Scientist: The target is a cyclic nucleotide-binding protein from the Terrabacteria group, possibly just one domain of it. Its site is mostly helical and faces a 92-residue minibinder.

The target sequence is: MANLDMFHNDPSLRALKAGEVVFSAGDQGDAMYVVVEGSVDIILPDGTVVATVAPGGIFGEMAIVDGRERSATATAKEASKVAPINTRRFTYLVQNTPFFAIEVMRTMAERLRTMDAKGIGPV

The starting binder is: DFDEEFDEIFSEAFSKKERKFYKKEFKEGMKDAGFSPSEQKEVLSLVKDVVKSLKNKANKDNDKGFSTALITKFLYAVMTILKLIKKKNKKQ

Modelled complex:
């Protein structure tokens, strides 16, 4: 999970109401997010929830990594705060913070194992 | 040793030629990104955990093609991140 200390007082924090959509499957996206407070559900087009992202967790990273459209919908499960990380900031963080790069890789591995356990093919 | 661990991890999923390609890309990518030996070990540990999990499921379901596709996607995503780090070293 990402180190919340670097995002706790981030001036770019977004407050989300329960049920508020951060992005939808099929959207073009150039940002990923860190959950600072609350939780965010990652929902496939068929309605399957593949992850509920807790504080310190990240989501939306694959659109930055592979440049493809969003493969899932991200919706606040409860009142939440998230820190947006656009492509430029993502590049800066992975270049200067090896821990952050490894945490992104860890998140990808965890999501892959969850999708495989549910019999969901590669996206 | 990275080469030995890589071969152990992927011997059932990839051909000898494919393993040689991925080993080279990972080894060079992590070195070019400036990862310490500890950080390189962490990345290999993540890769090992992914392969172990998918291999156990594939043996149970007899579906090795599905597992190889997932492993390949993960490897390419990791290599993409490493290339972003490399660009800083060349473009700064």
């Amino acid at each position: 999970m990402a180190n919340l200390d670097m995002f706790h007082n981030d001036p770019s924090l977004r407050a989300l109401k329960a049920g508020e959509v951060v992005f939808s499957a099929g959207d073009q996206g150039d940002a990923m997010y860190v959950v600072v407070e609350g939780s965010v559900d990652i929902i496939l087009p068929d309605g399957t929830v593949v992850a509920t992202v807790a504080p310190g967790g990240i989501f939306g990273e694959m659109a930055i990594v592979d440049g493809r459209e969003r493969s899932a919908t991200a919706t606040a499960k409860e009142a939440s705060k998230v820190a947006p990380i656009n492509t430029r900031r993502f590049t800066y963080l992975v270049q200067n913070t090896p821990f952050f790069a490894i945490e992104v890789m860890r998140t990808m591995a965890e999501r892959l194992r969850t999708m495989d356990a549910k019999g969901i093919g590669p996206v | 040793d990275f080469d030995e661990e890589f071969d152990e991890i992927f011997s059932e999923a990839f051909s000898k030629k494919e393993r040689k390609f991925y080993k080279k890309e990972f080894k060079e990518g992590m070195k070019d990104a400036g990862f310490s030996p500890s950080e390189q070990k962490e990345v290999l540990s993540l890769v090992k955990d992914v392969v172990k999990s998918l291999k156990n499921k594939a043996n149970k379901d007899n579906d090795k093609g599905f597992s190889t596709a997932l492993i390949t996607k993960f490897l390419y995503a990791v290599m993409t991140i490493l290339k972003l780090i490399k660009k800083k070293n060349k473009k700064q």

How do they meet?

Colleague: Binder helices 3 and 4 cover a hydrophobic stretch including target I102, M105, M108 and L112, bordered by charged R106, R113 and D116. All structures and binding effects here are computed, not measured. Each step mutates the reference, meaning the best design so far, and is compared with it.

Scientist: What do E39M and I85A do to the binder's affinity?

Colleague: They raise predicted affinity, and both enter the reference. M39 keeps the glutamate's contacts with target P98 and I102, nonpolar residues that plausibly prefer an uncharged neighbour. The smaller A85 still meets target V94. Binder F35 gains target P98 and binder I81 gains target A101 and V104, while binder K88 leaves target Q95. Neither mutation can be credited alone.

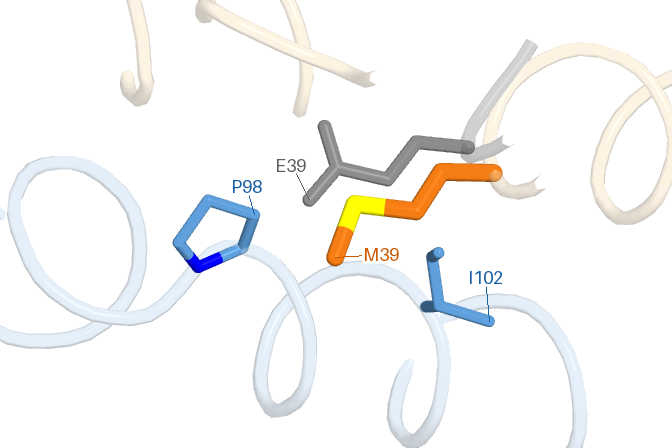
E39M beside target P98 and I102, with the old side chain gray, the new one orange and target residues blue. The close-ups each come from a single predicted structure, whose polar contacts are dashed; the text follows the consensus of the predictions, so the two can differ.

Scientist: Do M39W and F74A give the target a stronger partner than the reference?

Colleague: No, a far weaker one is predicted, with no reliable bound arrangement. In the reference, M39 rests on target P98 and I102, and F74 covers target M108, A109 and L112. Alanine probably leaves that central patch bare, and tryptophan may be too bulky for its spot.

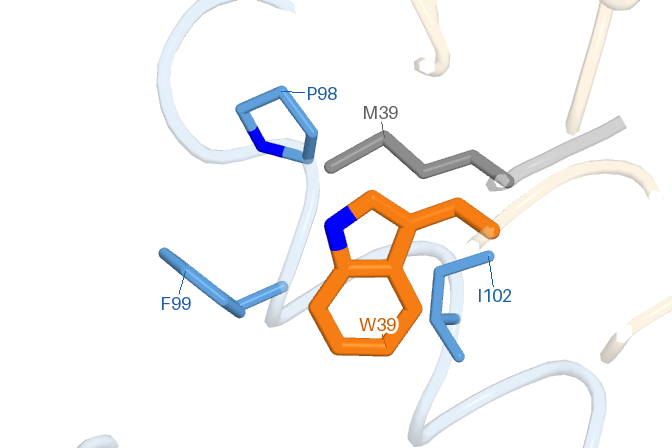
M39W with target P98, F99 and I102.

Scientist: After I81Y and L84S, does binding go down?

Colleague: Yes, predicted binding falls sharply, and the binder cannot be placed with confidence. I81 normally nestles among target V65, A101, V104, M105 and M108, while L84 lies against target F90. Tyrosine may force a large ring and a hydroxyl into a greasy pocket, while serine offers little nonpolar surface.

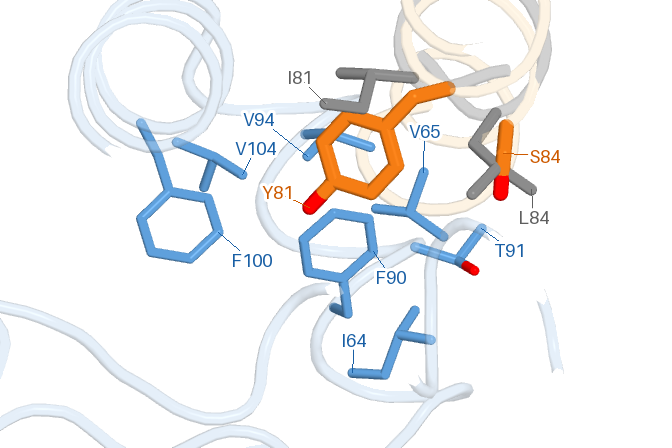
I81Y and L84S laid onto the earlier design's pose, with target I64, V65, F90, V94 and V104.

Scientist: Which direction does affinity move with F35Y and L84M?

Colleague: Upward in the prediction, so both are kept. In a binder loop, Y35 holds target P98 but gives up I102. On helix 4, M84 retains target F90 and the backbone hydrogen bond to target Q95. Binder K57 gains target A117, and binder I81 loses target A101. Flexible methionine may fit better, but these contacts don't clearly explain the gain.

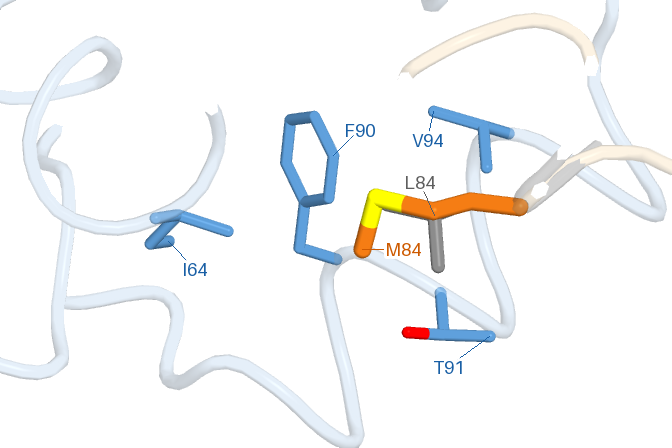
L84M with target I64, F90, T91 and V94.

Scientist: What do E42Q, T80A and I81F do to affinity?

Colleague: They lower computed affinity greatly, leaving no trustworthy complex. Glutamine lacks the charge for E42's salt bridge to target R106, and alanine trims the side chain resting on target V65. Phenylalanine may overfill the space I81 occupies beside target V104, M105 and M108. Any of these could contribute.

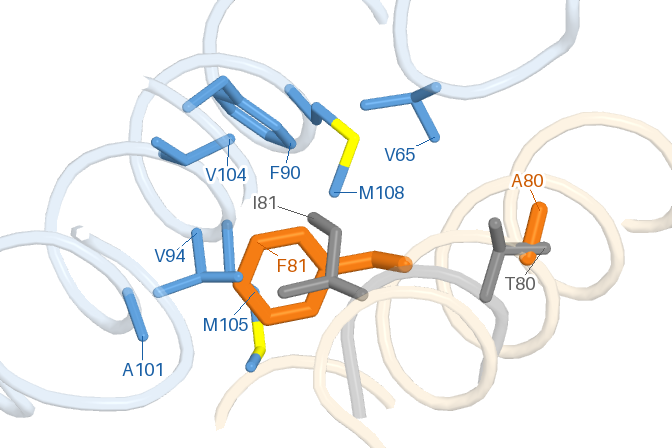
I81F and T80A with target V65, A101, V104, M105 and M108.

Scientist: Do L54V, M84F and K87Y make a stronger partner?

Colleague: No, a weaker one, as modelled. L54 lies against target L112 and D116, whereas the shorter valine only grazes D116. F84 keeps target F90 and adds T91, and binder K88 regains target Q95. Binder position 87 hardly reaches Q95 with either side chain. The added contacts may not repay the loss at 54, or the rigid ring at 84 may fit less well.

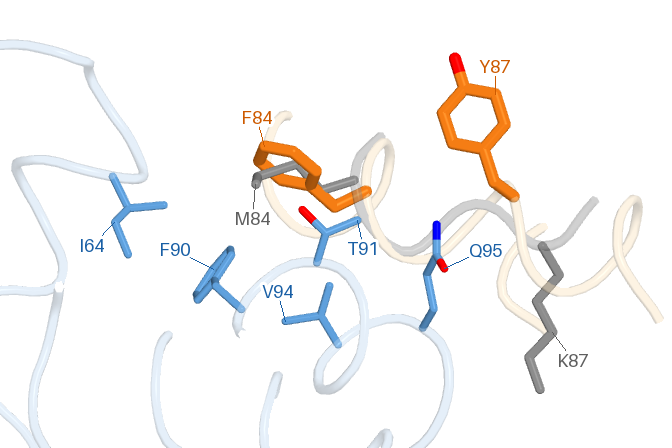
M84F and K87Y with target F90, T91, V94 and Q95.

Scientist: With D49E, K73R and L82M, does binding drop?

Colleague: No, predicted binding stays about level, and the reference stands. Two marginal contacts become salt bridges, E49 with target R113 and R73 with target D66. R73 also meets target P122 and hydrogen-bonds to the backbone of target V123, but approaches the like charge of target R68. M82 loosens leucine's contact with target M105, and binder K57 loses target A117. Gains and losses may cancel, and exposed salt bridges often add little.

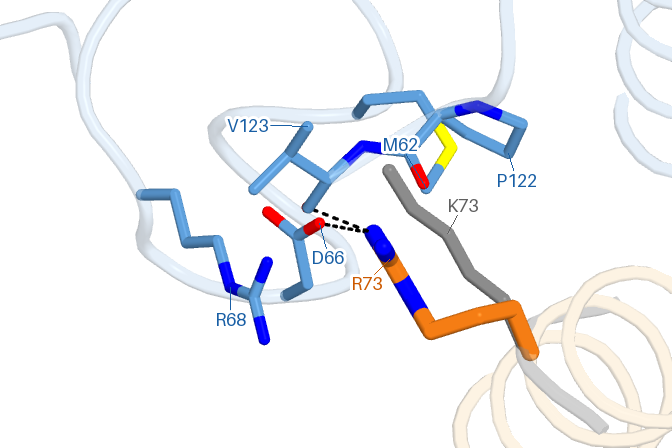
K73R with target M62, D66, R68, P122 and V123.

Scientist: Which way does affinity go with Y35E, L54I and A77G?

Colleague: Steeply downward, by the prediction. E35 loses the ring's contact with target P98, I54 scarcely reaches target D116, and G77 only skims target V65 and M108, where alanine sat against M108. Binder V43 gains target I102, while binder S53 loses target R113. Thinner nonpolar packing in several places is a likely cause.

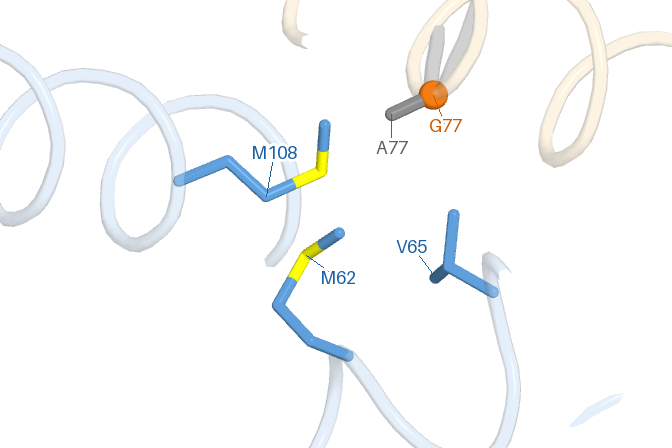
A77G with target M62, V65 and M108.

Scientist: What do S53E, L82G and A85L do to binding?

Colleague: They weaken predicted binding severely, and no dependable pose emerges. In the reference, these binder positions touch target R113, M105 and V94, respectively. Glutamate could suit the arginine, but glycine removes a hydrophobic side chain and may loosen helix 4. Crowding by L85 is less certain, since the starting isoleucine also fits there.

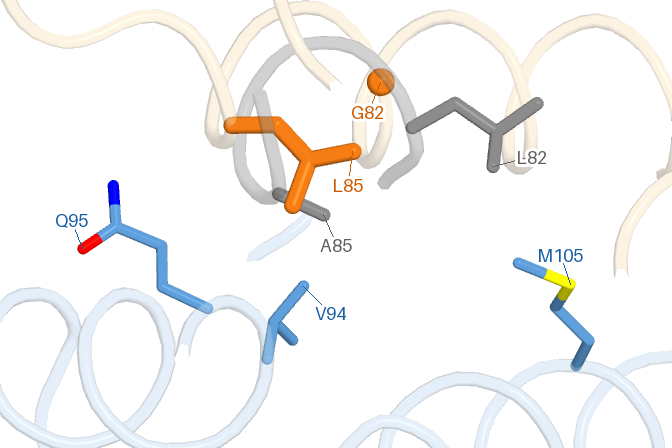
A85L and L82G with target V94, Q95 and M105.

Scientist: Does the target get a stronger partner from M39L, L46M and L82E?

Colleague: No, a much weaker one is expected, and its placement is uncertain. M39L, by target P98 and I102, and L46M, by target M105 and R106, both preserve hydrophobic character. L82E puts a charge where leucine meets target M105, making it the likeliest cause, though it isn't isolated.

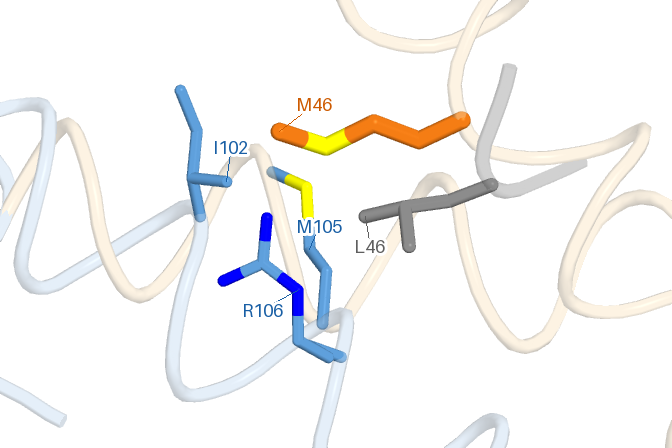
L46M laid onto the earlier design's pose, with target I102, M105 and R106.

Scientist: After S53I, S67Q and A77G, does binding go down?

Colleague: No, predicted binding goes up, and all three join the reference. I53 trades serine's contact with target R113 for L112 and D116, plausibly extending the hydrophobic seam. Q67 hydrogen-bonds to target D116, where serine had no steady partner. Binder V50, F66 and A69 gain target L112, G119 and P122, respectively, while binder L54 and K57 lose target D116 and A117. G77 again only brushes the target, so glycine is tolerable here, which suggests its earlier companions, Y35E and L54I, account for much of that loss.

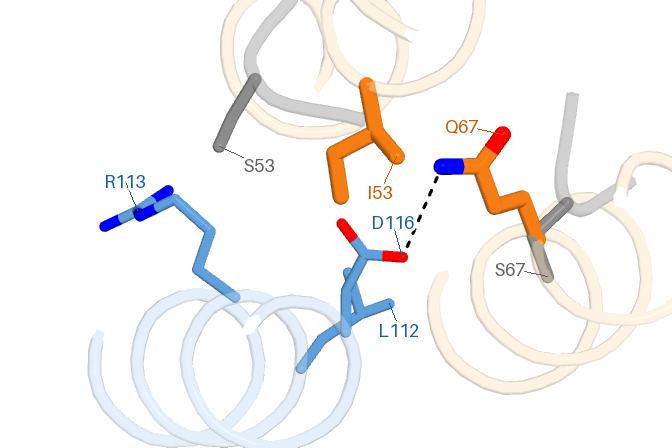
S53I and S67Q with target L112, R113 and D116.

Scientist: Where does affinity move with V50A and M84I?

Colleague: Nowhere much; computed affinity stays put, and neither is kept. A50 holds target L112 but loses A109. I84 exchanges target F90 for T91 and V94, preserving the backbone hydrogen bond to target Q95. Both positions seem to allow some nonpolar variation, unless opposing effects cancel.

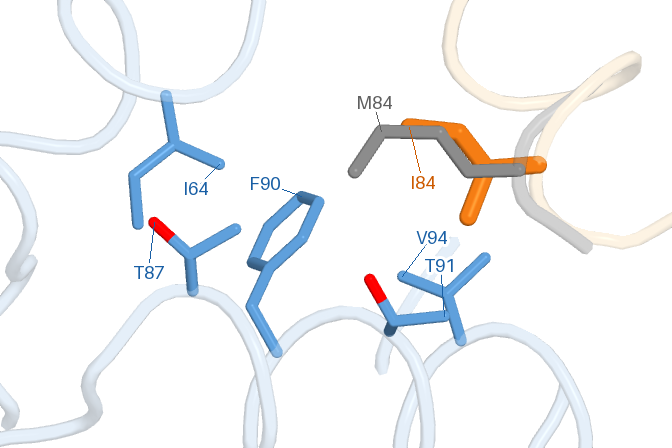
M84I with target I64, T87, F90, T91 and V94.

Scientist: What do Q67I and F74Y do to affinity?

Colleague: They lower it in the model. I67 loses the hydrogen bond to target D116 and finds no replacement. Y74 still covers target M108, A109 and L112 and adds a hydrogen bond to the backbone of target M105, but that may not repay the cost of burying a hydroxyl. Binder V50, F66 and A69 also lose their recently gained contacts.

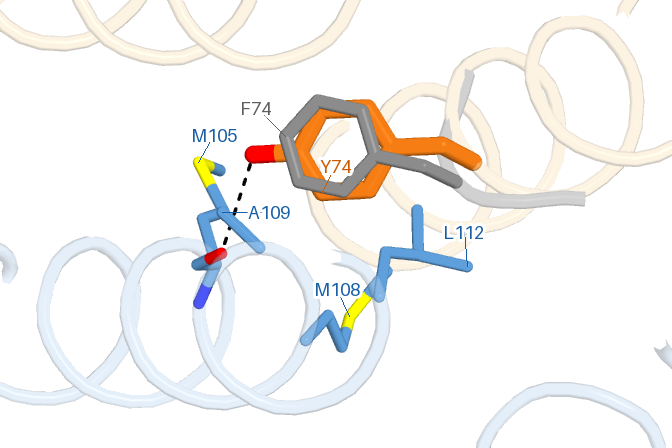
F74Y with target M105, M108, A109 and L112.

Scientist: Do L46D and K73L make a stronger partner than the reference?

Colleague: No, the prediction is a far weaker one, without a credible docked structure. L46 lies across target M105 and R106. Despite that nearby arginine, a short, charged aspartate probably suits the methionine poorly. K73 makes only glancing contacts, including target D66 and P122, so its replacement seems the lesser suspect.

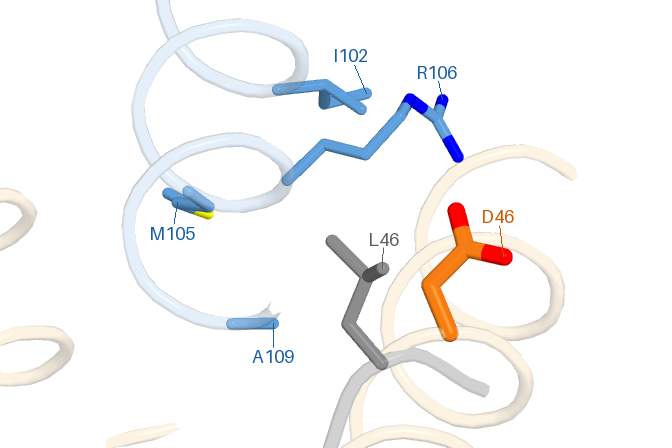
L46D laid onto the earlier design's pose, with target I102, M105, R106 and A109.

Scientist: Does binding fall after Q67N, F74I and I81F?

Colleague: Yes, modelled binding falls a long way, with no convincing pose. Asparagine may be too short to reach target D116, and isoleucine lacks the broad ring that spans target M108, A109 and L112. I81F, beside target V65 and M105, again accompanies a large loss, which suggests crowding without proving it.

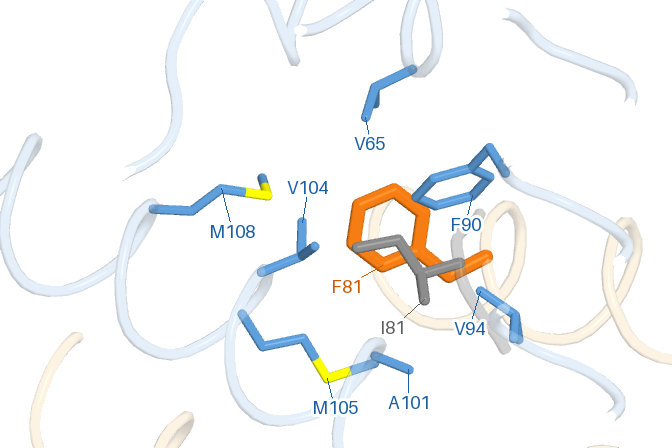
I81F with target V65, A101, V104, M105 and M108.

Scientist: Which direction does affinity take with Y35K and L70T?

Colleague: Far downward, as predicted, and the binding geometry is unresolved. Lysine replaces the ring resting on target P98. L70 contacts target L112, D116, G121 and P122, bridging a helix and the following loop, and the smaller, more polar threonine probably cannot fill that space.

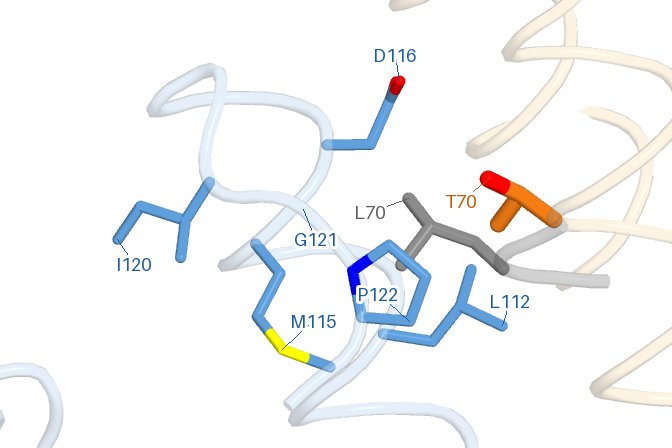
L70T laid onto the earlier design's pose, with target L112, D116, G121 and P122.

Scientist: Which design is best overall?

Colleague: The one carrying F35Y, E39M, S53I, S67Q, A77G, L84M and I85A. It is predicted to bind far better than the start, with a confidently modelled interface.

Its sequence is: DFDEEFDEIFSEAFSKKERKFYKKEFKEGMKDAGYSPSMQKEVLSLVKDVVKILKNKANKDNDKGFQTALITKFLYGVMTILKMAKKKNKKQ

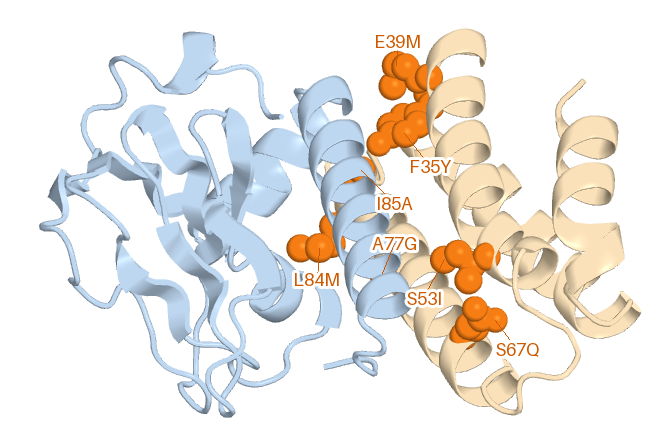
The final complex, with the target pale blue, the binder pale orange and side chains that differ from the start as orange spheres.

Scientist: What does this target want from a binder?

Colleague: The predictions favor a hydrophobic core of binder L46, L70, F74, I81 and L82 along the target helix from A101 to L112, with phenylalanine at 74 and an aliphatic side chain at 81. At one end, they favor an aromatic at binder 35 and methionine at 39 against target P98, plus a medium-sized nonpolar residue at binder 84 near target F90. At the other, they favor binder I53 on target L112 and binder Q67 hydrogen-bonding to target D116. Binder E42 keeps its salt bridge to target R106, but the design with extra salt bridges shows no net predicted gain.

They disfavor charge at binder 35, 46 or 82, rings at 81, and smaller side chains at 70 or 74. Because the mutations come in groups, each of these preferences remains an inference.